# Binding a strand-and-helix surface of an NTF2 family protein

An arginine stands out from a strand of our target, a bacterial nuclear transport factor 2 (NTF2) family protein. It offers a binder both a charged tip for salt bridges and a hydrocarbon stem for packing. Around it lie loops and a helix rich in charged residues.

Target sequence: MDDREQKLATLRAILEGFNAHDVDAILRHFSRDCVFESPRGPEPCGRRFEGIEEVHRGLSARFETIPDVRYDSHGDFVDGDRAVSEWTIRGTTTDGAAIEVRGCDIWTFAPDGRVAVKNSFWKIRDE

Starting minibinder, 91 residues: GKLPDFRYLVDVIVPGRLISYRIDVNNTEELLEELKKRANSEEKRIAYEAVKKAVEENPDFDSEDLGNIVESVEVDGKKIRVYIRKKRIKR

Here is the predicted structure of the unmutated complex.
């Protein structure tokens, strides 16, 4: 399996981890000093979580706030150490709001094939 | 006025969402004043009350150069999770 195919397989495994709500299975693919930039937060980048412990907390918050969350993939692209996943996120928040929005992740891979950066974006959905 | 010494990153899981703040101030008293000013919705009011309780449960937090608070507190009968990290701002 070439390097591109290995990265695509990694992204598919990560999506399976998200749909299983299994943060440890997801983070198995991440570097120790990884970064997660959540799409909403107080910074231009959203909310930046740094390192496995913070990233675990940031990813766990998704499952805690949208307990039935599912991601439906619209494909992945890999170019060198960068990649893009596109998907639709669906679920119901713990306060009863329905969620259905298109989003994407821009990924950066470390030289050993682990994820160094997960940079997430959502469409802004009006009324 | 004095430039802020610390950056506080605050995460509060309230019903329905994670609310995150970055507030550059000198201590938890100022942090709470800022959060109170920003409490212009029910979810942010809950977040303010939760952070206040978490700070009260961690009285040594202001004396630490680096540190964090990880607490679960009750606000209006609901369990609210709070994470606060402070770091000194380098200049």
């Amino acid at each position: 399996m070439d390097d591109r195919e290995q990265k695509l397989a990694t992204l598919r495994a990560i999506l399976e981890g998200f749909n299983a709500h299994d943060v440890d299975a997801i983070l198995r693919h991440f570097s120790r000093d990884c970064v997660f930039e959540s799409p909403r937060g107080p910074e231009p980048c959203g909310r930046r979580f740094e390192g496995i412990e913070e990233v675990h907390r940031g990813l766990s918050a998704r499952f805690e706030t949208i307990p039935d969350v599912r991601y439906d993939s619209h494909g992945d692209f890999v170019d060198g150490d960068r990649a893009v996943s596109e998907w639709t996120i669906r679920g119901t928040t713990t306060d009863g709001a329905a969620i259905e929005v298109r989003g994407c992740d821009i990924w950066t891979f470390a030289p050993d094939g682990r994820v160094a950066v997960k940079n997430s974006f959502w469409k802004i959905r009006d009324e | 006025g004095k430039l802020p010494d610390f950056r506080y990153l605050v995460d509060v899981i309230v019903p329905g969402r994670l609310i995150s703040y970055r507030i550059d101030v000198n201590n938890t008293e100022e942090l709470l004043e800022e959060l109170k000013k920003r409490a212009n919705s029910e979810e942010k009011r809950i977040a303010y009350e939760a952070v206040k309780k978490a700070v009260e449960e961690n009285p040594d937090f202001d004396s630490e150069d680096l540190g964090n608070i990880v607490e679960s507190v009750e606000v209006d009968g609901k369990k609210i999770r709070v994470y606060i990290r402070k770091k000194r701002i380098k200049r």

The arginine is target Arg47. At the start, binder Asp11 pairs with both it and target Arg57, and the binder's first, second and fourth strands supply most of the contacts. All structures and binding effects here, however reasonable they look, are computed rather than measured. Each trial mutates the binder, starting from the best design so far, and is compared with that design.

## Strands facing the target helix

Trial 1 combines Pro15→Phe, Arg81→Gln and Tyr83→Arg, and the modelled interaction gets much weaker. Before mutation, Arg81 on the fourth strand forms a salt bridge with target Glu64, Tyr83 lies against target Arg57, and Pro15, in a loop, grazes target Thr94 and Asp95. The variant cannot be placed reliably. Losing a charge pair while putting one arginine beside another may explain this, though no single mutation can be blamed.

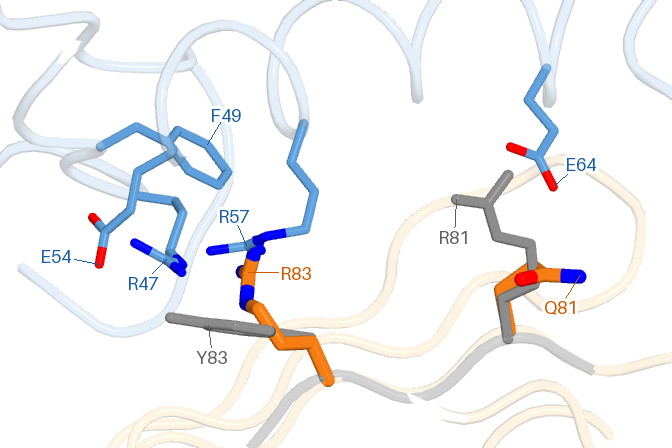
Arg81→Gln and Tyr83→Arg overlaid on the earlier pose, with old side chains gray, new ones orange, and target residues, including Arg57 and Glu64, blue. Throughout, dashed lines are the polar contacts of just the one model drawn; the discussion ignores those that don't recur across predictions.

In trial 2, Ile13→Ala, Gly16→Gln and Ser20→Glu are computed to be highly unfavorable. Ile13 normally rests on target Ala61 and Glu64, the Gly16 backbone hydrogen-bonds to target Thr94, and Ser20 sits against target Pro42 and Arg47. No dependable complex emerges afterwards. Alanine probably leaves a gap, while the two larger side chains may crowd closely fitted spots.

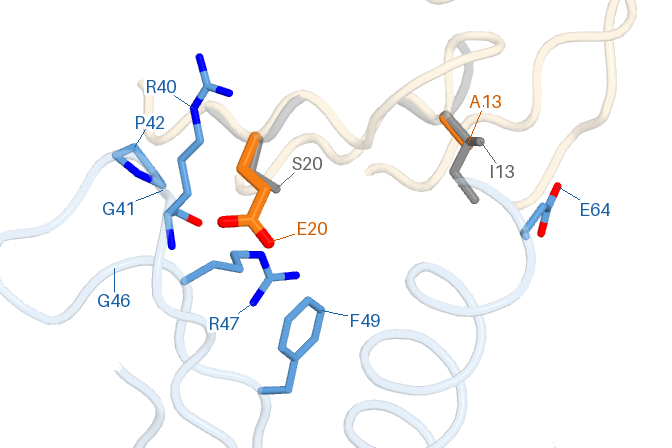
Ser20→Glu and Ile13→Ala on the earlier pose, near target Pro42, Arg47 and Glu64.

Trial 3 makes one mutation, Leu18→Met, and the modelled interaction gets stronger. From the second strand, leucine touches target Ala61; methionine keeps that contact and also reaches target Phe49. Its longer, unbranched side chain presumably adapts better to this nonpolar patch, and sulfur often packs well against aromatic rings. Met18 is carried forward.

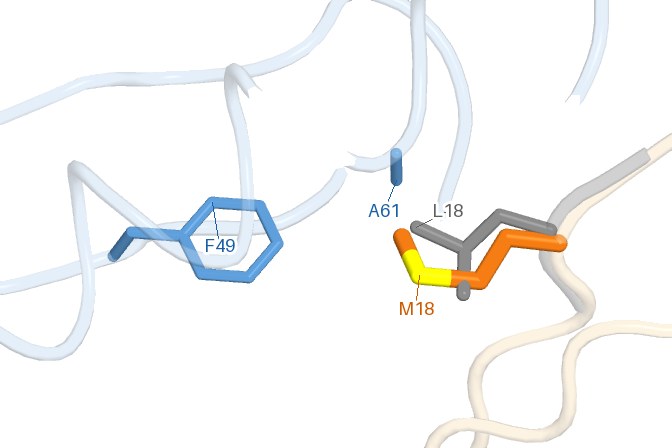
Leu18→Met with target Phe49 and Ala61.

With Pro15→Ile, Met18→Arg and Arg81→Asn in trial 4, the modelled interaction becomes far weaker. The mutations replace the proline near target Thr94, the methionine on target Phe49 and Ala61, and the arginine paired with target Glu64. The resulting binding mode is uncertain. Likely costs are a charge forced onto a nonpolar patch and the loss of the salt bridge.

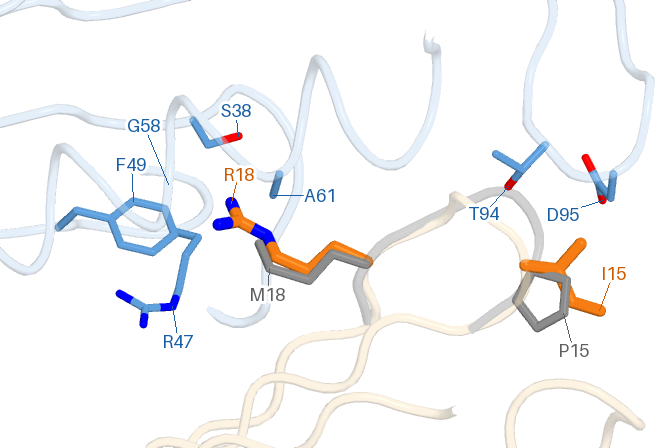
Met18→Arg and Pro15→Ile on the earlier pose, near target Phe49, Ala61, Thr94 and Asp95.

## The target loops and their neighbors

Trial 5 introduces Arg17→Glu, Arg22→Ala and Arg85→Ile, a set computed to be favorable. At binder position 17, a like-charge encounter with target Arg40 becomes a salt bridge. Ala22 still touches target Pro42 and Glu43, and Ile85 packs against target Glu54, but both positions give up their salt bridges. Other binder residues take these over: Arg7 pairs with target Glu43, and Lys87 with target Glu54. Relieving repulsion while keeping both acids partnered may account for the gain, although the credit cannot be divided. All three mutations are kept.

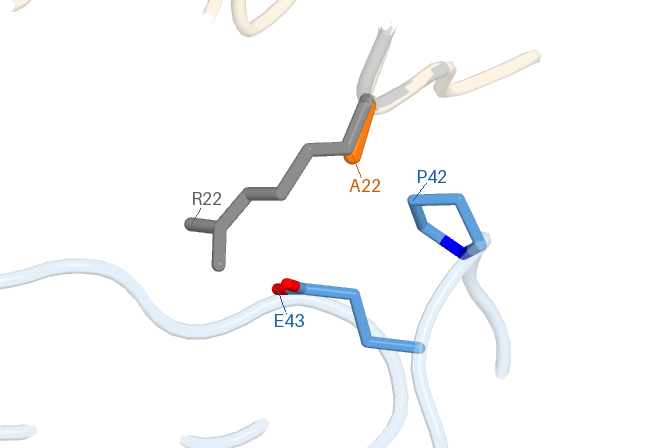
Arg22→Ala beside target Pro42 and Glu43.

Ala22→Asp, alone in trial 6, is computed to be strongly unfavorable. Alanine fits against target Pro42 and Glu43, whereas the aspartate variant finds no convincing placement. Since both arginine and alanine are accommodated here, repulsion from target Glu43 is a likelier cause than size. Aspartate is also a poor strand former.

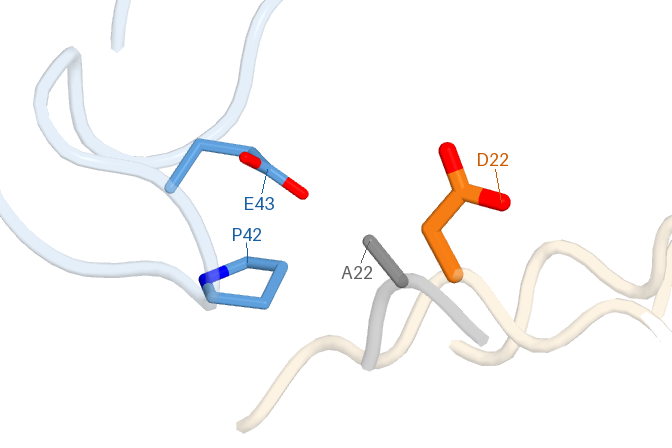
Ala22→Asp beside target Pro42 and Glu43.

Trial 7 brings Gly16→Asp, Glu17→Arg and Lys87→Arg, and the modelled interaction weakens sharply. The old residues provide the backbone hydrogen bond to target Thr94 and salt bridges to target Arg40 and Glu54, respectively; the new contacts cannot be assigned. Arg17 may restore the earlier repulsion, and Asp16 may strain the binder's loop while bringing an acid near target Asp95.

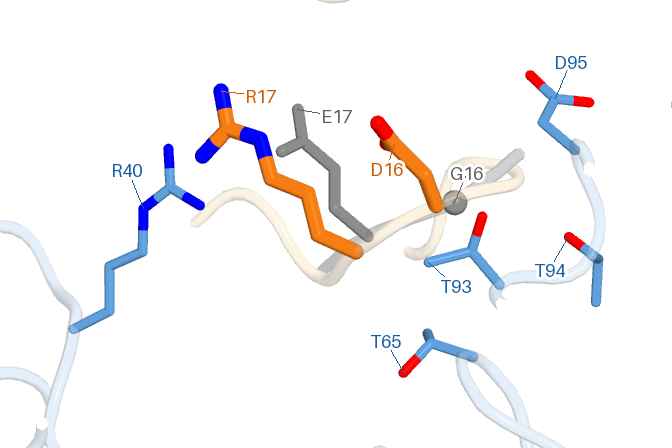
Gly16→Asp and Glu17→Arg with target Arg40, Thr65, Thr94 and Asp95.

In trial 8, Val14→Ile, Tyr21→Lys and Tyr83→Ala are computed to be very unfavorable. Val14 only brushes target Thr94, as Tyr21 does target Pro42, but Tyr83 packs against target Arg57. The variant has no trustworthy bound structure. Removing the ring at 83 is the most direct explanation, though the other mutations could disturb the binder's own sheet.

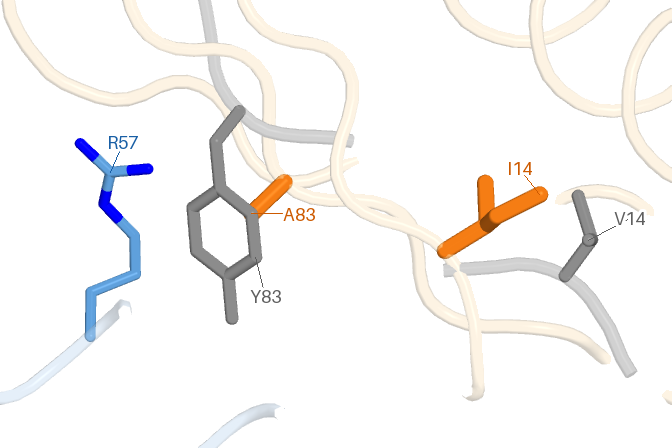
Tyr83→Ala and Val14→Ile on the earlier pose, with target Arg57.

## Around target Ala61 and Glu64

Trial 9 tests Glu17→Gly, Asp65→Glu and Arg81→Lys, and the modelled interaction gets weaker. Lys81 preserves both the packing and the salt bridge with target Glu64, and binder position 65 has no stable contact in either form. Gly17 loses the bridge to target Arg40 and merely skims target Thr65. Elsewhere, binder Ile13 gains contact with target Thr65, while binder Ser20 leaves target Arg47. The lost charge pair, or glycine's flexibility within a strand, could explain the decline.

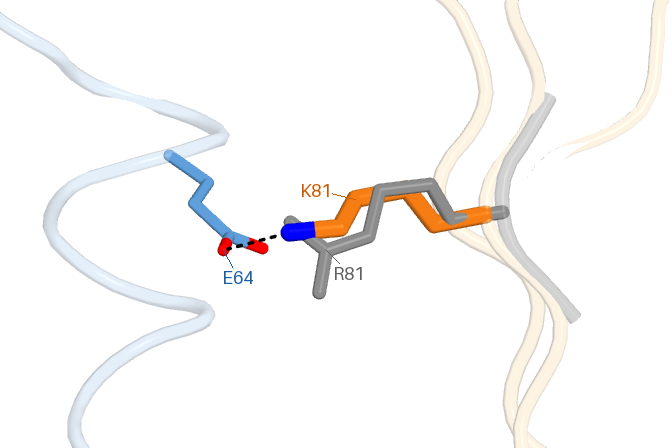
Arg81→Lys with target Glu64.

Glu17→Arg, Met18→Phe and Arg81→Lys make up trial 10, which is computed to be highly unfavorable. Phe18 touches target Phe49 and Ala61, whereas methionine in the best design so far now touches only the latter. However, Arg17 gives up the bridge to target Arg40, Lys81 pairs with target Glu64 without packing against it, and binder Lys87 loses target Glu54. An added aromatic contact is evidently no guarantee of improvement when charge pairs disappear alongside it.

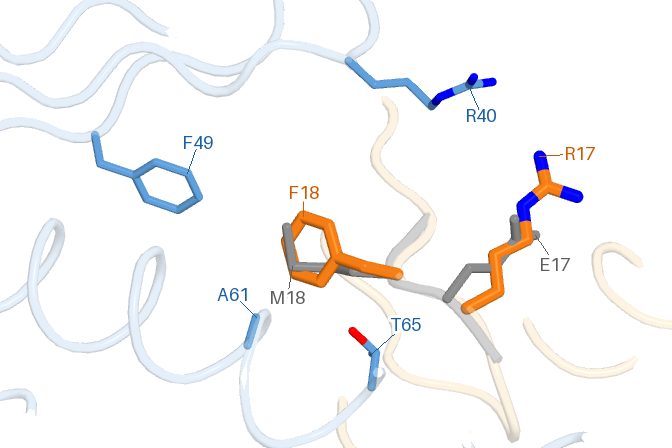
Met18→Phe and Glu17→Arg with target Arg40, Phe49, Ala61 and Thr65.

## Target Arg47 and Arg57

Trial 11 isolates Tyr83→Leu, and the modelled interaction gets much weaker. Both side chains lie against target Arg57, so the contacts alone do not explain the difference. A reasonable inference is that the flat aromatic ring offers arginine a cation–π interaction that leucine cannot supply. This also fits the trials containing arginine or alanine at 83.

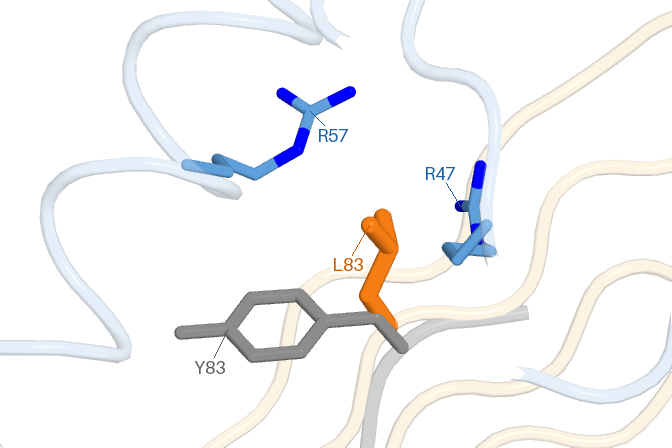
Tyr83→Leu with target Arg47 and Arg57.

In trial 12, Asp11→Glu is computed to be strongly unfavorable. Aspartate on the first strand bridges target Arg47 and Arg57, but with glutamate the binder has no well-defined position. The charge is unchanged and the side chain is only one methylene longer, which suggests that the carboxylate must sit at a precise distance from the backbone.

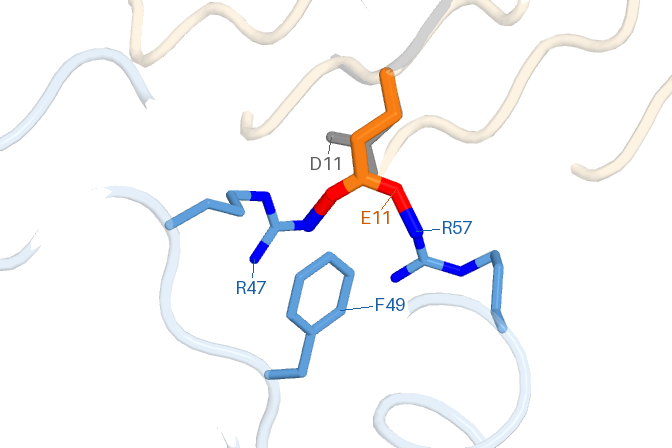
Asp11→Glu with target Arg47, Phe49 and Arg57.

Trial 13 combines Asp11→Leu, Ile13→Leu and Ile85→Phe, leaving the modelled interaction far weaker. Beforehand, Asp11 pairs with both target arginines, Ile13 covers target Ala61 and Glu64, and Ile85 meets target Glu54. No reliable arrangement replaces these contacts. Removing the acid could be enough, given the sensitivity of position 11, but the two changes in shape may contribute.

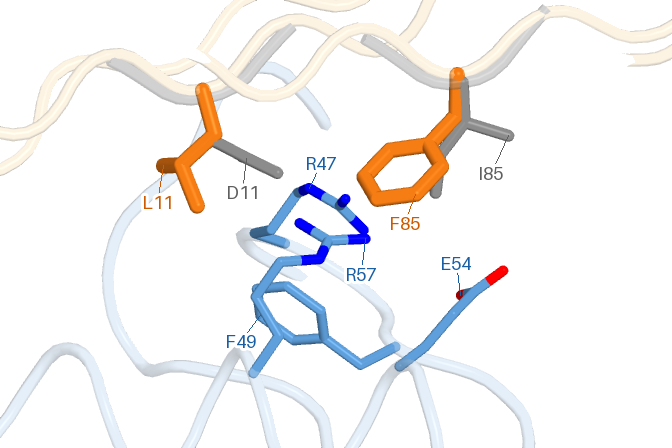
Ile85→Phe and Asp11→Leu on the earlier pose, near target Arg47, Glu54 and Arg57.

## The binder's outer surface and contact strands

With Glu64→Gln, Asp65→Glu and Asn68→Ser in trial 14, the modelled interaction gets stronger. These binder residues lie in a loop and on the third strand, and none contacts the target steadily before or after. Direct contacts therefore offer no explanation; an effect through overall charge or local conformation is conceivable. All three mutations are carried forward.

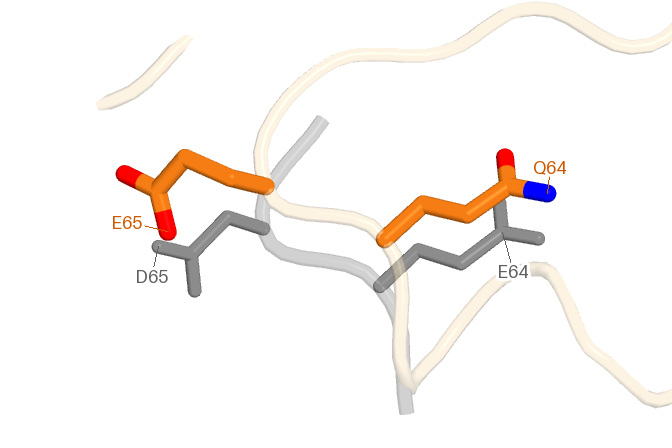
Binder mutations Glu64→Gln and Asp65→Glu, with no target residue close enough to be drawn.

Trial 15 makes Asp11→Glu, Tyr83→Glu and Lys87→Ile, together computed to be very unfavorable. In the best design so far, Asp11 now pairs only with target Arg47, Tyr83 rests on target Arg57, and Lys87 bridges target Glu50 and Glu54. The variant's placement is unresolved. It repeats a mutation that is costly alone and also removes the ring and the lysine's charge, so there are several plausible causes.

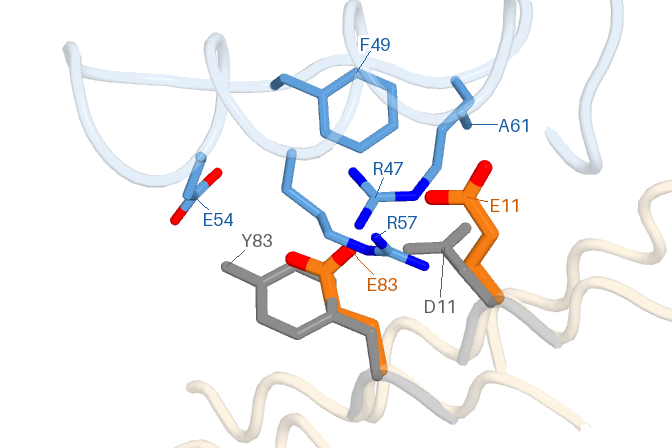
Tyr83→Glu and Asp11→Glu on the earlier pose, near target Arg47, Glu54 and Arg57.

In trial 16, Arg7→Gln, Leu9→Asp and Pro15→Leu make the modelled interaction much weaker. On the first strand, Arg7 pairs with target Glu43 and Leu9 leans on target Arg47, while Pro15 lightly touches target Thr94 and Asp95. An aspartate near an arginine might seem attractive, yet no credible complex results. Lost packing, a lost salt bridge or a loosened binder loop may outweigh any new attraction.

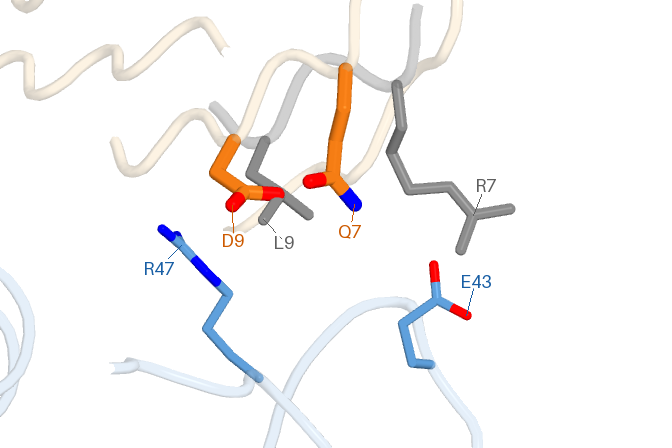
Leu9→Asp and Arg7→Gln with target Glu43 and Arg47.

Trial 17 introduces Asp11→Asn, Glu17→Arg and Tyr21→Leu, and is computed to be highly unfavorable. Asp11 holds the salt bridge to target Arg47, whereas Glu17 by now only grazes target Thr65 and Tyr21 scarcely meets target Pro42. The new contacts cannot be determined. Asparagine has about the size of aspartate without its charge, making the lost bridge a likely, though unisolated, cause.

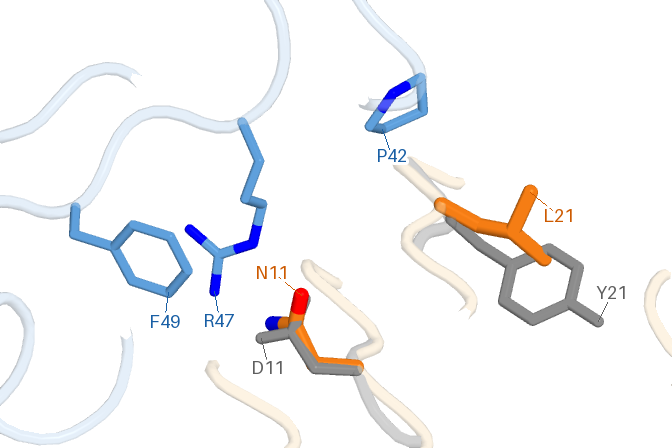
Asp11→Asn and Tyr21→Leu on the earlier pose, near target Pro42, Arg47 and Phe49.

## The interface as a whole

The best design overall comes from trial 14, and its modelled interaction is much stronger than that of the start. It carries Arg17→Glu, Leu18→Met, Arg22→Ala, Glu64→Gln, Asp65→Glu, Asn68→Ser and Arg85→Ile, and its interface is predicted with confidence.

Final sequence: GKLPDFRYLVDVIVPGEMISYAIDVNNTEELLEELKKRANSEEKRIAYEAVKKAVEENPDFDSQELGSIVESVEVDGKKIRVYIIKKRIKR

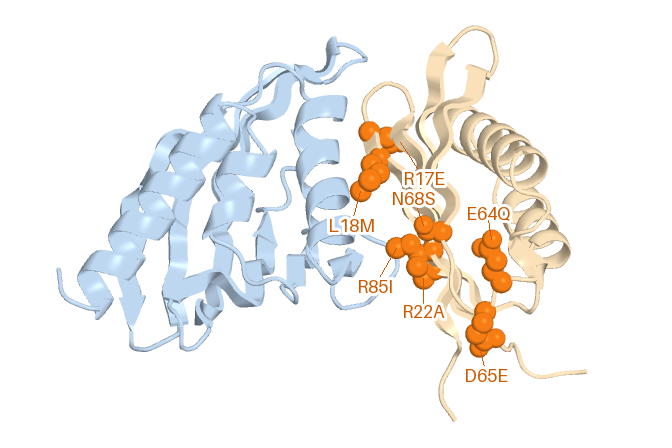
The whole final complex, with the target pale blue, the binder pale orange, and side chains that differ from the start as orange spheres.

The predictions favor a sheet that gives each of the target's two central arginines a particular partner: a short acid at binder position 11 for target Arg47, and an aromatic ring at 83 for target Arg57. They also favor a flexible nonpolar side chain, methionine, at 18 beside target Ala61, and alanine over aspartate at 22 beside target Pro42 and Glu43. Single mutations support each of these preferences.

The remaining advice rests on contacts and combined mutations. The favored design places positive side chains at binder position 7 for target Glu43, at 81 for target Glu64, and at 87 for target Glu50 and Glu54. Aliphatic side chains at 9, 13 and 85 provide packing, a small serine at 20 fits against target Pro42, and glycine at 16 offers its backbone to target Thr94.

For predicted binding, avoid lengthening or neutralizing binder Asp11, removing the ring at 83, or putting an acid at 22. Arginine at 17 or 18 is also best avoided, though that evidence is less direct.